The binder, an antibody Fv, covered a surface of the endoribonuclease YbeY made up of its N-terminal strand, neighbouring strands, and the helices and loops on either side. No experiment lies behind what follows: structures and binding outcomes alike were computed.

Target sequence: MEITVNNVQQKVELSFDYEELIKKCVEEVCRREKVPDNCKVGITLMDDEGIRLLNRDFRGIDDPTDVLSFSAMERVEEEPEIFYQNDDEGPLVLGDIVISVETAARQAEEYGHTMERELSFLVVHGMLHLLGYDHEDEISEQKMFSLQRDILNHLGILR

Starting design: VH: QITLKESGPTLVKPTQTLTLTCTFSGFSASTNIYVISWIRQPPGKALEWLASIWYDGYKNNNPSLKSRLTVTKDTSKNQVVLTMTNMDPVDTATYYCARSPPLGLLGGAFDVWGQGTLVTVSS VL: DIQMTQSPSSLSTSVGDRVTITCRASQGISSNLAWYQQKPGKAPKLLIYAASNLQSGVASRFSGSGSGTDFTFTISSLQPEDVATYFCQQKNQAPYTFGQGTKLEIK

This is the structural model for those sequences.
Amino acid sequence: MEITVNNVQQKVELSFDYEELIKKCVEEVCRREKVPDNCKVGITLMDDEGIRLLNRDFRGIDDPTDVLSFSAMERVEEEPEIFYQNDDEGPLVLGDIVISVETAARQAEEYGHTMERELSFLVVHGMLHLLGYDHEDEISEQKMFSLQRDILNHLGILR
Amino acid sequence: QITLKESGPTLVKPTQTLTLTCTFSGFSASTNIYVISWIRQPPGKALEWLASIWYDGYKNNNPSLKSRLTVTKDTSKNQVVLTMTNMDPVDTATYYCARSPPLGLLGGAFDVWGQGTLVTVSS
Amino acid sequence: DIQMTQSPSSLSTSVGDRVTITCRASQGISSNLAWYQQKPGKAPKLLIYAASNLQSGVASRFSGSGSGTDFTFTISSLQPEDVATYFCQQKNQAPYTFGQGTKLEIK
Repeated sequence: MEITVNNVQQKVELSFDYEELIKKCVEEVCRREKVPDNCKVGITLMDDEGIRLLNRDFRGIDDPTDVLSFSAMERVEEEPEIFYQNDDEGPLVLGDIVISVETAARQAEEYGHTMERELSFLVVHGMLHLLGYDHEDEISEQKMFSLQRDILNHLGILR
Repeated sequence: QITLKESGPTLVKPTQTLTLTCTFSGFSASTNIYVISWIRQPPGKALEWLASIWYDGYKNNNPSLKSRLTVTKDTSKNQVVLTMTNMDPVDTATYYCARSPPLGLLGGAFDVWGQGTLVTVSS
Repeated sequence: DIQMTQSPSSLSTSVGDRVTITCRASQGISSNLAWYQQKPGKAPKLLIYAASNLQSGVASRFSGSGSGTDFTFTISSLQPEDVATYFCQQKNQAPYTFGQGTKLEIK
């Protein structure tokens, strides 16, 4: 599993090892969901302006949001095998997760969480979206929320 | 095959504005998600990152130069344009454009570079 | 800004030797470091990304290690074609900054 983290913003200082935290979150989601070891995912930390432009262009909403997921996998309905491997050389690219650390900081303060816990929640949430989970109805929302809680609780035990 | 190529003047007088164009090709449907950056290298010195522009228009400029730099893109021509005002002899350098792969992959490292163009600023 | 300091500034050694170049960041950058090779008159070429990952198509004699502030780039057995200048670069936060370079020569 190849996990790359790119912090492109200067608005919020992250005073902890956020790369290690993000890697742990991604690895736990992948372990639980049995994602193949030869996969690749990117995480980009942006400010509100950066994510707003992506949200506008890709979701039609001209507002910041906390997290966006961009799947790099091409899916065709006639091909249920969901992980096309790059047969030649590279790992299978799952996609990218983009997080606004400005929004994360506001949410952490509002909810009384540490920044570490808020960032962990957003990474897990984005990963589940990359893997095909959604929350379009109450049943899928409850399933996704339960899974997020289980993953975060498991990682919290490791503190 | 993925290529980037810088074009523009090779000689500029002090106080003039430099305009450089990066033309890219060989990017398939994923061209829309790459980041194009400008980096310069004065003769015998370290590389200096100048600016980056995302496919969606998000920009990030080197703060030490931010009032002098404008980066724009023309997706219909596969071009990114750097404008740098008030040129000075210390700005003499080879100017490169480079790309970063989709969003955060490769940690945003520059995996493809243009050949570079030497810009000399002299009276 | 995060300053990147490379050591040594130049190195002269023999074909087959092990080469080690270090890069130190003025503050923690996690693993957000890349290594580039630049031959005279040419653009930089990416060798290592995220401190330790080998770029596709790059020879396995190149490697990188480190995290935090101290990073190492290694050529396990120097080849004639490895004569170049090598740069580290941090991508932890803008402005993205480069080391001053290490010029590698063969005796």

Residues are numbered sequentially along each chain, not by an antibody scheme. At each step a script made replacements in the parent, the best design so far, and the variant was compared with that parent.

## Step 1: CDR-H3

Heavy-chain L103->R reduced predicted binding. The leucine had rested against target F70 and D96, whereas the variant could not be placed reliably. Despite the nearby acid, this site probably suited a compact hydrophobic group better than a long, charged one.

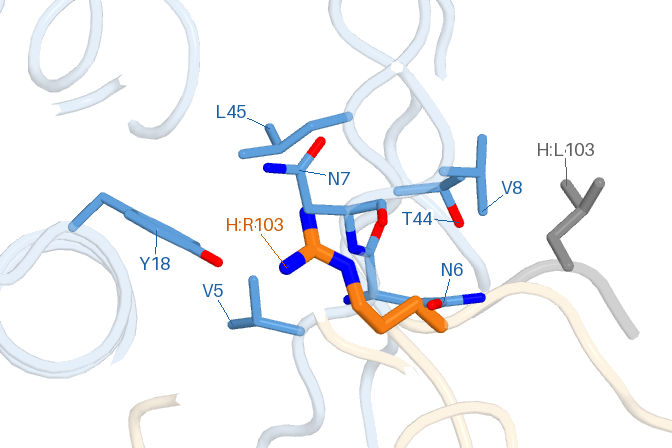
Heavy-chain L103->R overlaid on the parent's pose near target N6, V8 and T44, with the old side chain gray, the new one orange and target residues blue. Each close-up shows one of several predicted models, with close polar atoms joined by dashes; a bond that most other predictions lack is treated as absent in the text.

## Step 2: CDR-L3

With light-chain K91->S + A94->D, computed binding went down. The lysine had grazed target N6 and N7, and the alanine had packed against Q10. The variant's pose was too uncertain to show which replacement was responsible.

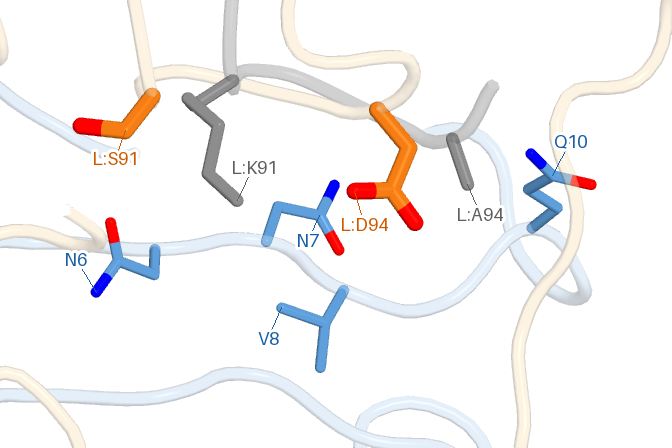
Light-chain K91->S + A94->D beside target N6, N7, V8 and Q10.

## Step 3: CDR-L3

Predicted affinity decreased with light-chain P95->M. Proline had made only marginal contact with target Q10, and methionine had no dependable placement. Since proline restricts the backbone, its value may have lain in shaping the loop.

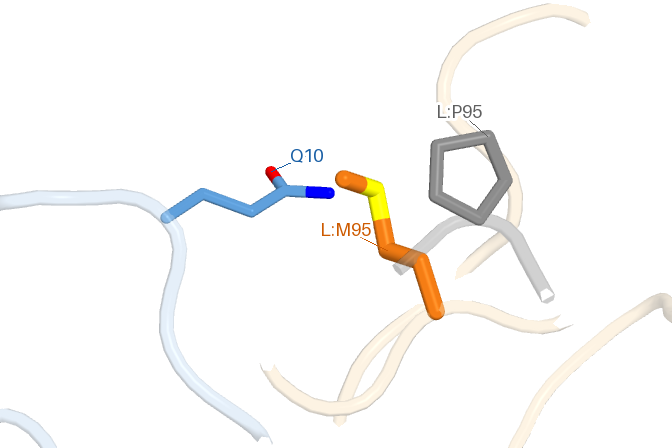
Light-chain P95->M overlaid on the parent's pose near target Q10.

## Step 4: CDR-H2

Heavy-chain Y55->F + Y58->L lowered predicted affinity. The first tyrosine had leaned on target F58, the second on target E49, G50 and L53. The pair removed a hydroxyl and an aromatic ring, and without a trustworthy pose the contacts could not explain the loss.

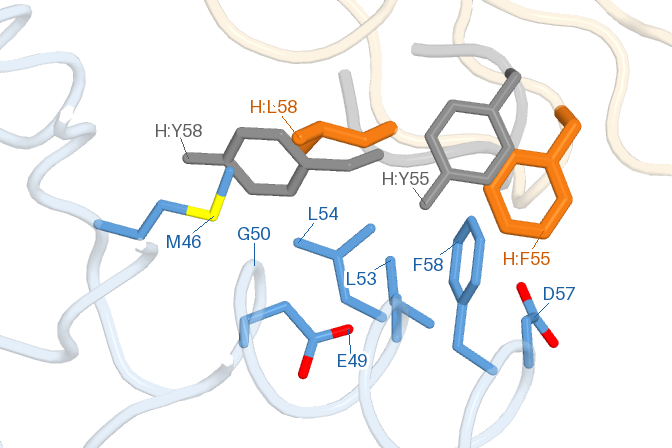
Heavy-chain Y55->F + Y58->L with target E49, G50, L53 and F58.

## Step 5: CDR-H3 and CDR-L3

Computed binding fell with heavy-chain G107->V + light-chain N92->L. The glycine had skimmed target T4, V5 and N6, and the asparagine had hydrogen-bonded to Y18. No clear pose emerged. Valine may have crowded the strand, but its effect was not isolated.

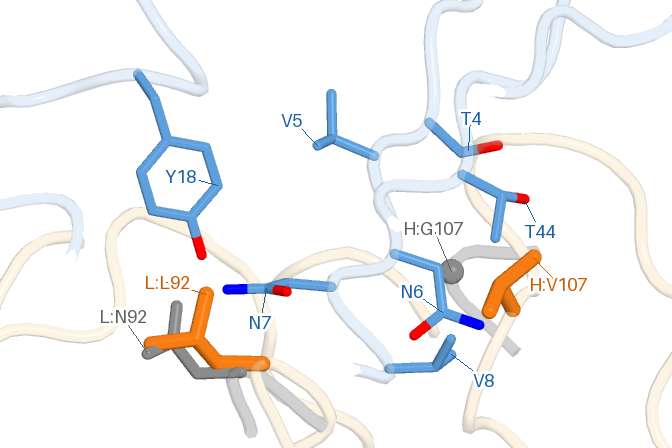
Heavy-chain G107->V + light-chain N92->L overlaid on the parent's pose near target T4, N6 and Y18.

## Step 6: CDR-H3

Predicted binding was reduced by heavy-chain L103->P + L106->Y. The first leucine had packed against target F70 and D96, while the second only brushed T4. The new geometry was uncertain; lost packing, a constrained backbone or tyrosine's bulk could each have contributed.

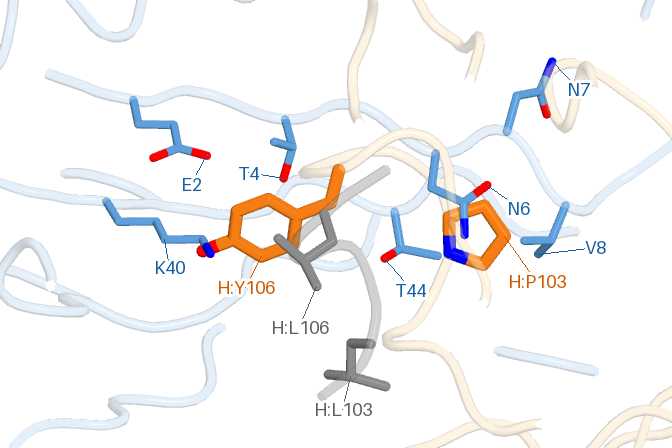
Heavy-chain L103->P + L106->Y overlaid on the parent's pose near target T4, K40 and T44.

## Step 7: CDR-L2 and CDR-L3

Light-chain S52->D + A94->L greatly improved predicted binding, and both were carried forward. Where alanine had met only target Q10, leucine packed against V8 too and made a backbone-to-backbone hydrogen bond with N7. The serine had lacked a steady contact, and the aspartate sat near the like-charged target E2. That made leucine the likelier contributor, though neither was tested alone.

The pose also shifted. Heavy-chain L103 gained packing with target T44 and F83, and heavy-chain Y58 bonded to the target V8 backbone. Backbone hydrogen bonds were lost from heavy-chain G104 to target T4 and T44, and from light-chain S31 to target E19.

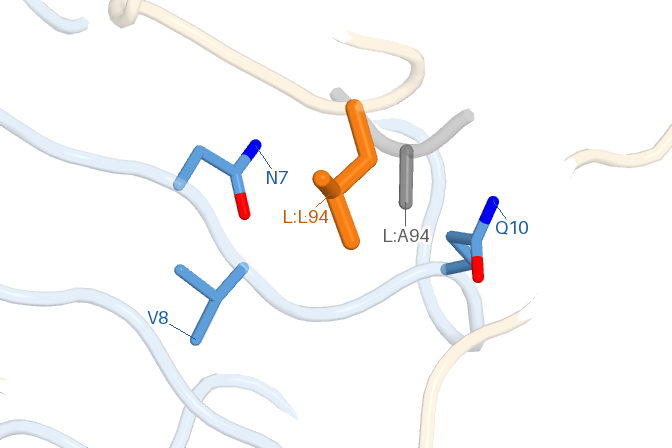
Light-chain A94->L beside target N7, V8 and Q10.

## Step 8: CDR-H3

Predicted affinity increased with heavy-chain P102->G, which joined the parent. A faint contact with target I82 gave way to faint ones with N6 and T44. Heavy-chain I33, Y58 and L103 lost contacts with target I82, V8 and F83, respectively. The contacts did not explain the gain; glycine perhaps let the loop settle with less strain.

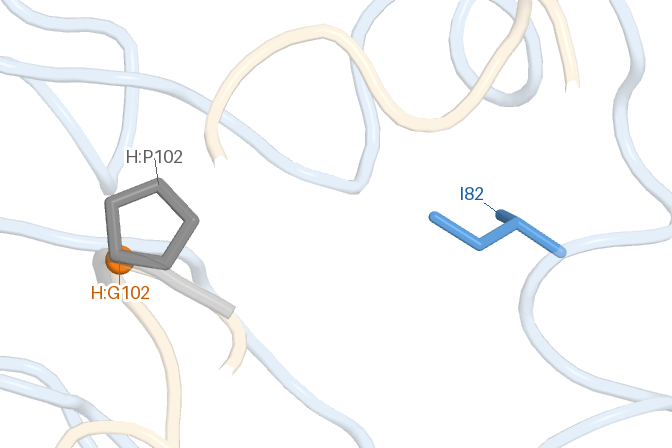
Heavy-chain P102->G near target I82.

## Step 9: CDR-H2 and CDR-H3

Heavy-chain Y58->H + L105->G sent computed binding down. Histidine kept the hydrogen bond to target D47 and packing with E49 and G50, but lost packing with M46 and D47. Glycine scarcely reached target T4, where leucine had covered E2, T4 and K40. Thinner packing plausibly outweighed a new hydrogen bond from light-chain S30 to target K23.

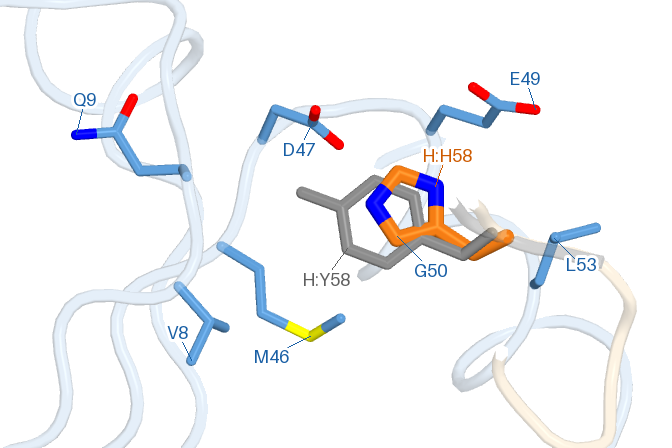
Heavy-chain Y58->H with target M46, D47, E49 and G50.

## Step 10: CDR-H2

Heavy-chain Y55->F alone left predicted binding essentially unchanged. The ring still lay against target L54 and F58, and the lost hydrogen bond to D57 seemed dispensable. This pointed to heavy-chain Y58->L as the liability in step 4, although the parent had since changed.

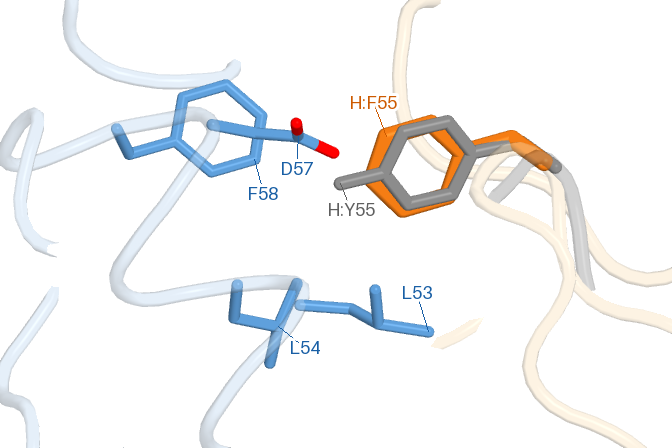
Heavy-chain Y55->F beside target L54, D57 and F58.

## Step 11: CDR-H2

With heavy-chain W54->I + Y58->L, predicted affinity decreased sharply. Tryptophan had covered target V8 and M46, and tyrosine had spanned M46, D47, E49 and G50, hydrogen-bonding to D47. The variant had no reliable pose. Smaller aliphatic side chains probably could not replace these broad rings, though their separate shares were unknown.

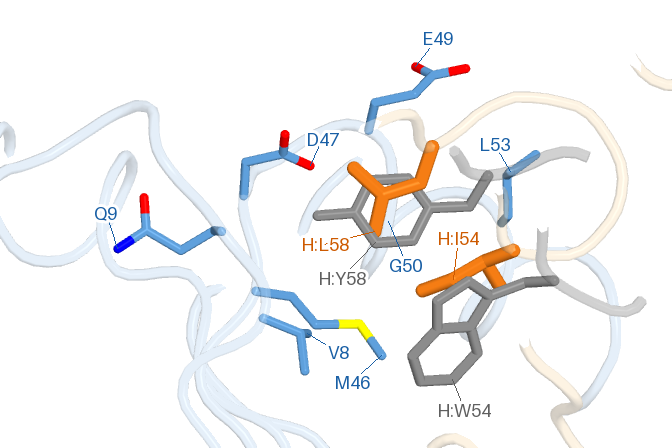
Heavy-chain W54->I + Y58->L with target V8, M46, D47 and G50.

## Step 12: CDR-L1

Computed binding held about level with light-chain I29->L. Both isomers only grazed target E19, and the loss of packing between light-chain S30 and that glutamate had little apparent cost. The parent was kept.

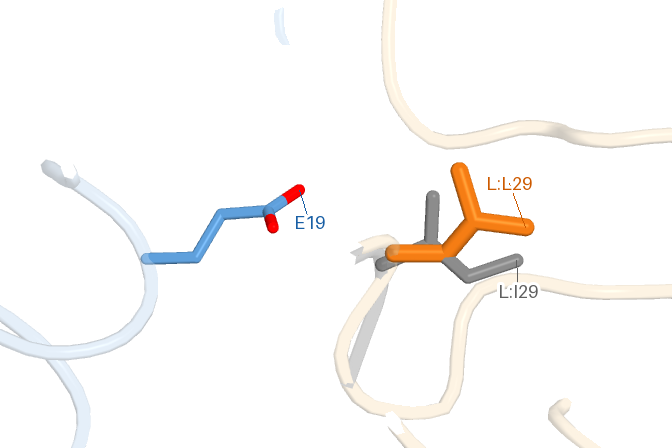
Light-chain I29->L near target E19.

## Step 13: CDR-H2 and CDR-L1

Heavy-chain Y55->S + light-chain I29->G made little difference to predicted affinity. Serine gave up the tyrosine's contacts with target L54, D57 and F58. Glycine stayed at the fringe of target E19, which light-chain S30 again stopped packing against. Even the tyrosine's ring appeared expendable, unless the glycine compensated.

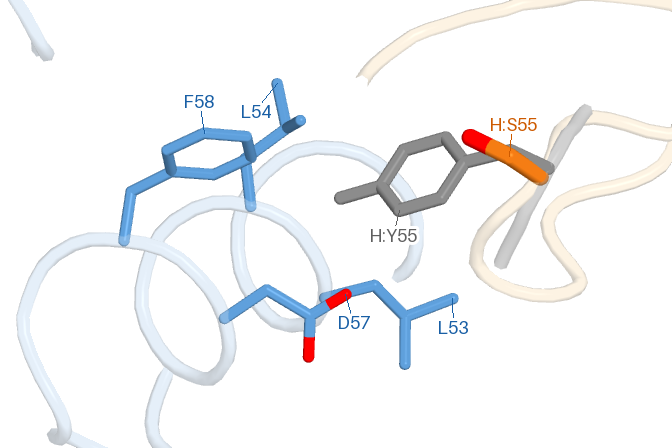
Heavy-chain Y55->S with target L54, D57 and F58.

## Step 14: CDR-L1

After light-chain G28->Y, predicted binding was about the same. Tyrosine packed against target E19, which glycine had hardly reached. Covering a flexible, charged side chain may have offered little, and the replacement was not kept.

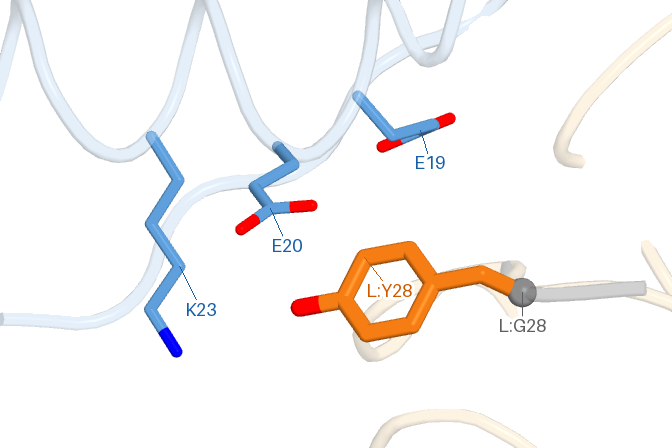
Light-chain G28->Y beside target E19, E20 and K23.

## Step 15: CDR-H3

Heavy-chain L105->F scarcely moved computed binding. Phenylalanine added target I3 to leucine's contacts with E2, T4 and K40, and heavy-chain L106 reached target Q85. Losses may have offset this: heavy-chain L103 left target D96, and light-chain N53 and Q93 lost hydrogen bonds to target E2 and Y18, respectively.

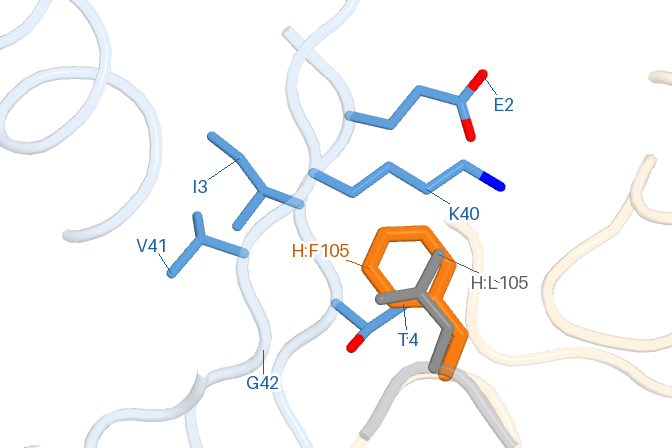
Heavy-chain L105->F with target E2, I3, T4 and K40.

## Step 16: CDR-H2 and CDR-L3

Computed binding went up with heavy-chain D56->N + light-chain N92->M, and this variant became the parent. The new asparagine still packed against target L53 but removed a negative charge near target D57. Methionine preserved the backbone hydrogen bond with target N7 and traded a hydrogen bond to Y18 for packing with E19, a contact light-chain S30 lost. Less repulsion, new packing or both could account for the gain.

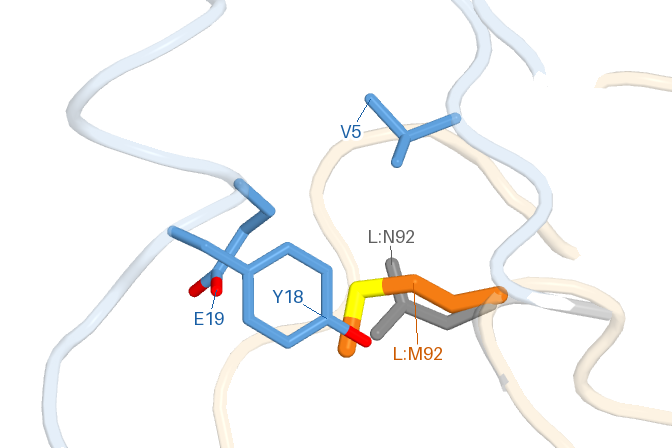
Light-chain N92->M beside target V5, Y18 and E19.

## Step 17: CDR-H1 and CDR-H3

Heavy-chain S28->N + L105->N left predicted affinity roughly unchanged, so the parent stayed. The first position had no stable target contact before or after. At the second, a hydrogen bond to the target Q85 backbone replaced packing with T4 and K40, apparently an even trade.

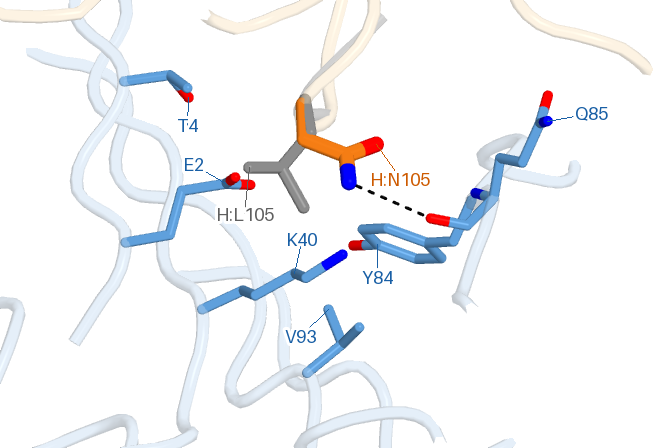
Heavy-chain L105->N with target T4, K40 and Q85.

## The resulting design

The best design was that of step 16, with predicted binding greatly improved over the start. It carried heavy-chain D56->N + P102->G and light-chain S52->D + N92->M + A94->L.

Final design: VH: QITLKESGPTLVKPTQTLTLTCTFSGFSASTNIYVISWIRQPPGKALEWLASIWYNGYKNNNPSLKSRLTVTKDTSKNQVVLTMTNMDPVDTATYYCARSPGLGLLGGAFDVWGQGTLVTVSS VL: DIQMTQSPSSLSTSVGDRVTITCRASQGISSNLAWYQQKPGKAPKLLIYAADNLQSGVASRFSGSGSGTDFTFTISSLQPEDVATYFCQQKMQLPYTFGQGTKLEIK

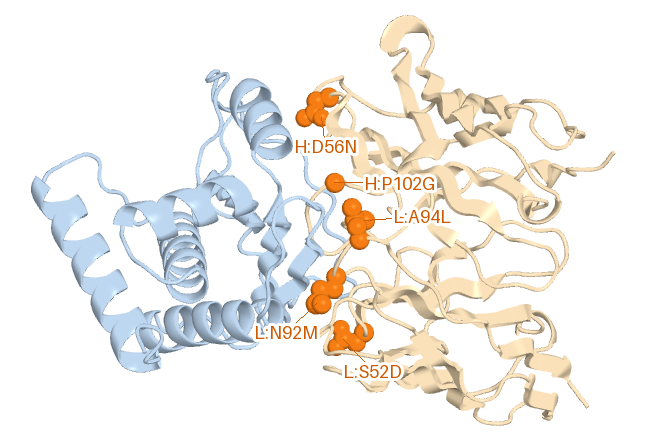
The whole final complex, with the target pale blue, the binder pale orange and side chains that differ from the start as orange spheres.

In this confidently modelled interface, light-chain positions 92 and 94 made backbone hydrogen bonds with target N7. The predictions favored hydrophobic side chains there, methionine against target E19 and leucine against V8 and Q10, though each arrived with another replacement.

On the heavy chain, they favored large aromatics at 54 and 58 around target M46, glycine at 102, and leucine at 103 against target T44, F70, I82, D96 and V98. Neutral asparagine at heavy-chain 56 probably suited the acidic target D57. Heavy-chain 55 and 105 accepted both aromatic and smaller polar residues, and changes at light-chain 28 and 29 brought no clear predicted gain.

The predictions argued against arginine at heavy-chain 103 and methionine in place of light-chain P95. On the weaker evidence of paired replacements, they also favored avoiding aspartate at light-chain 94, proline at heavy-chain 103, valine at heavy-chain 107 and, above all, shrinking heavy-chain W54 and Y58 together.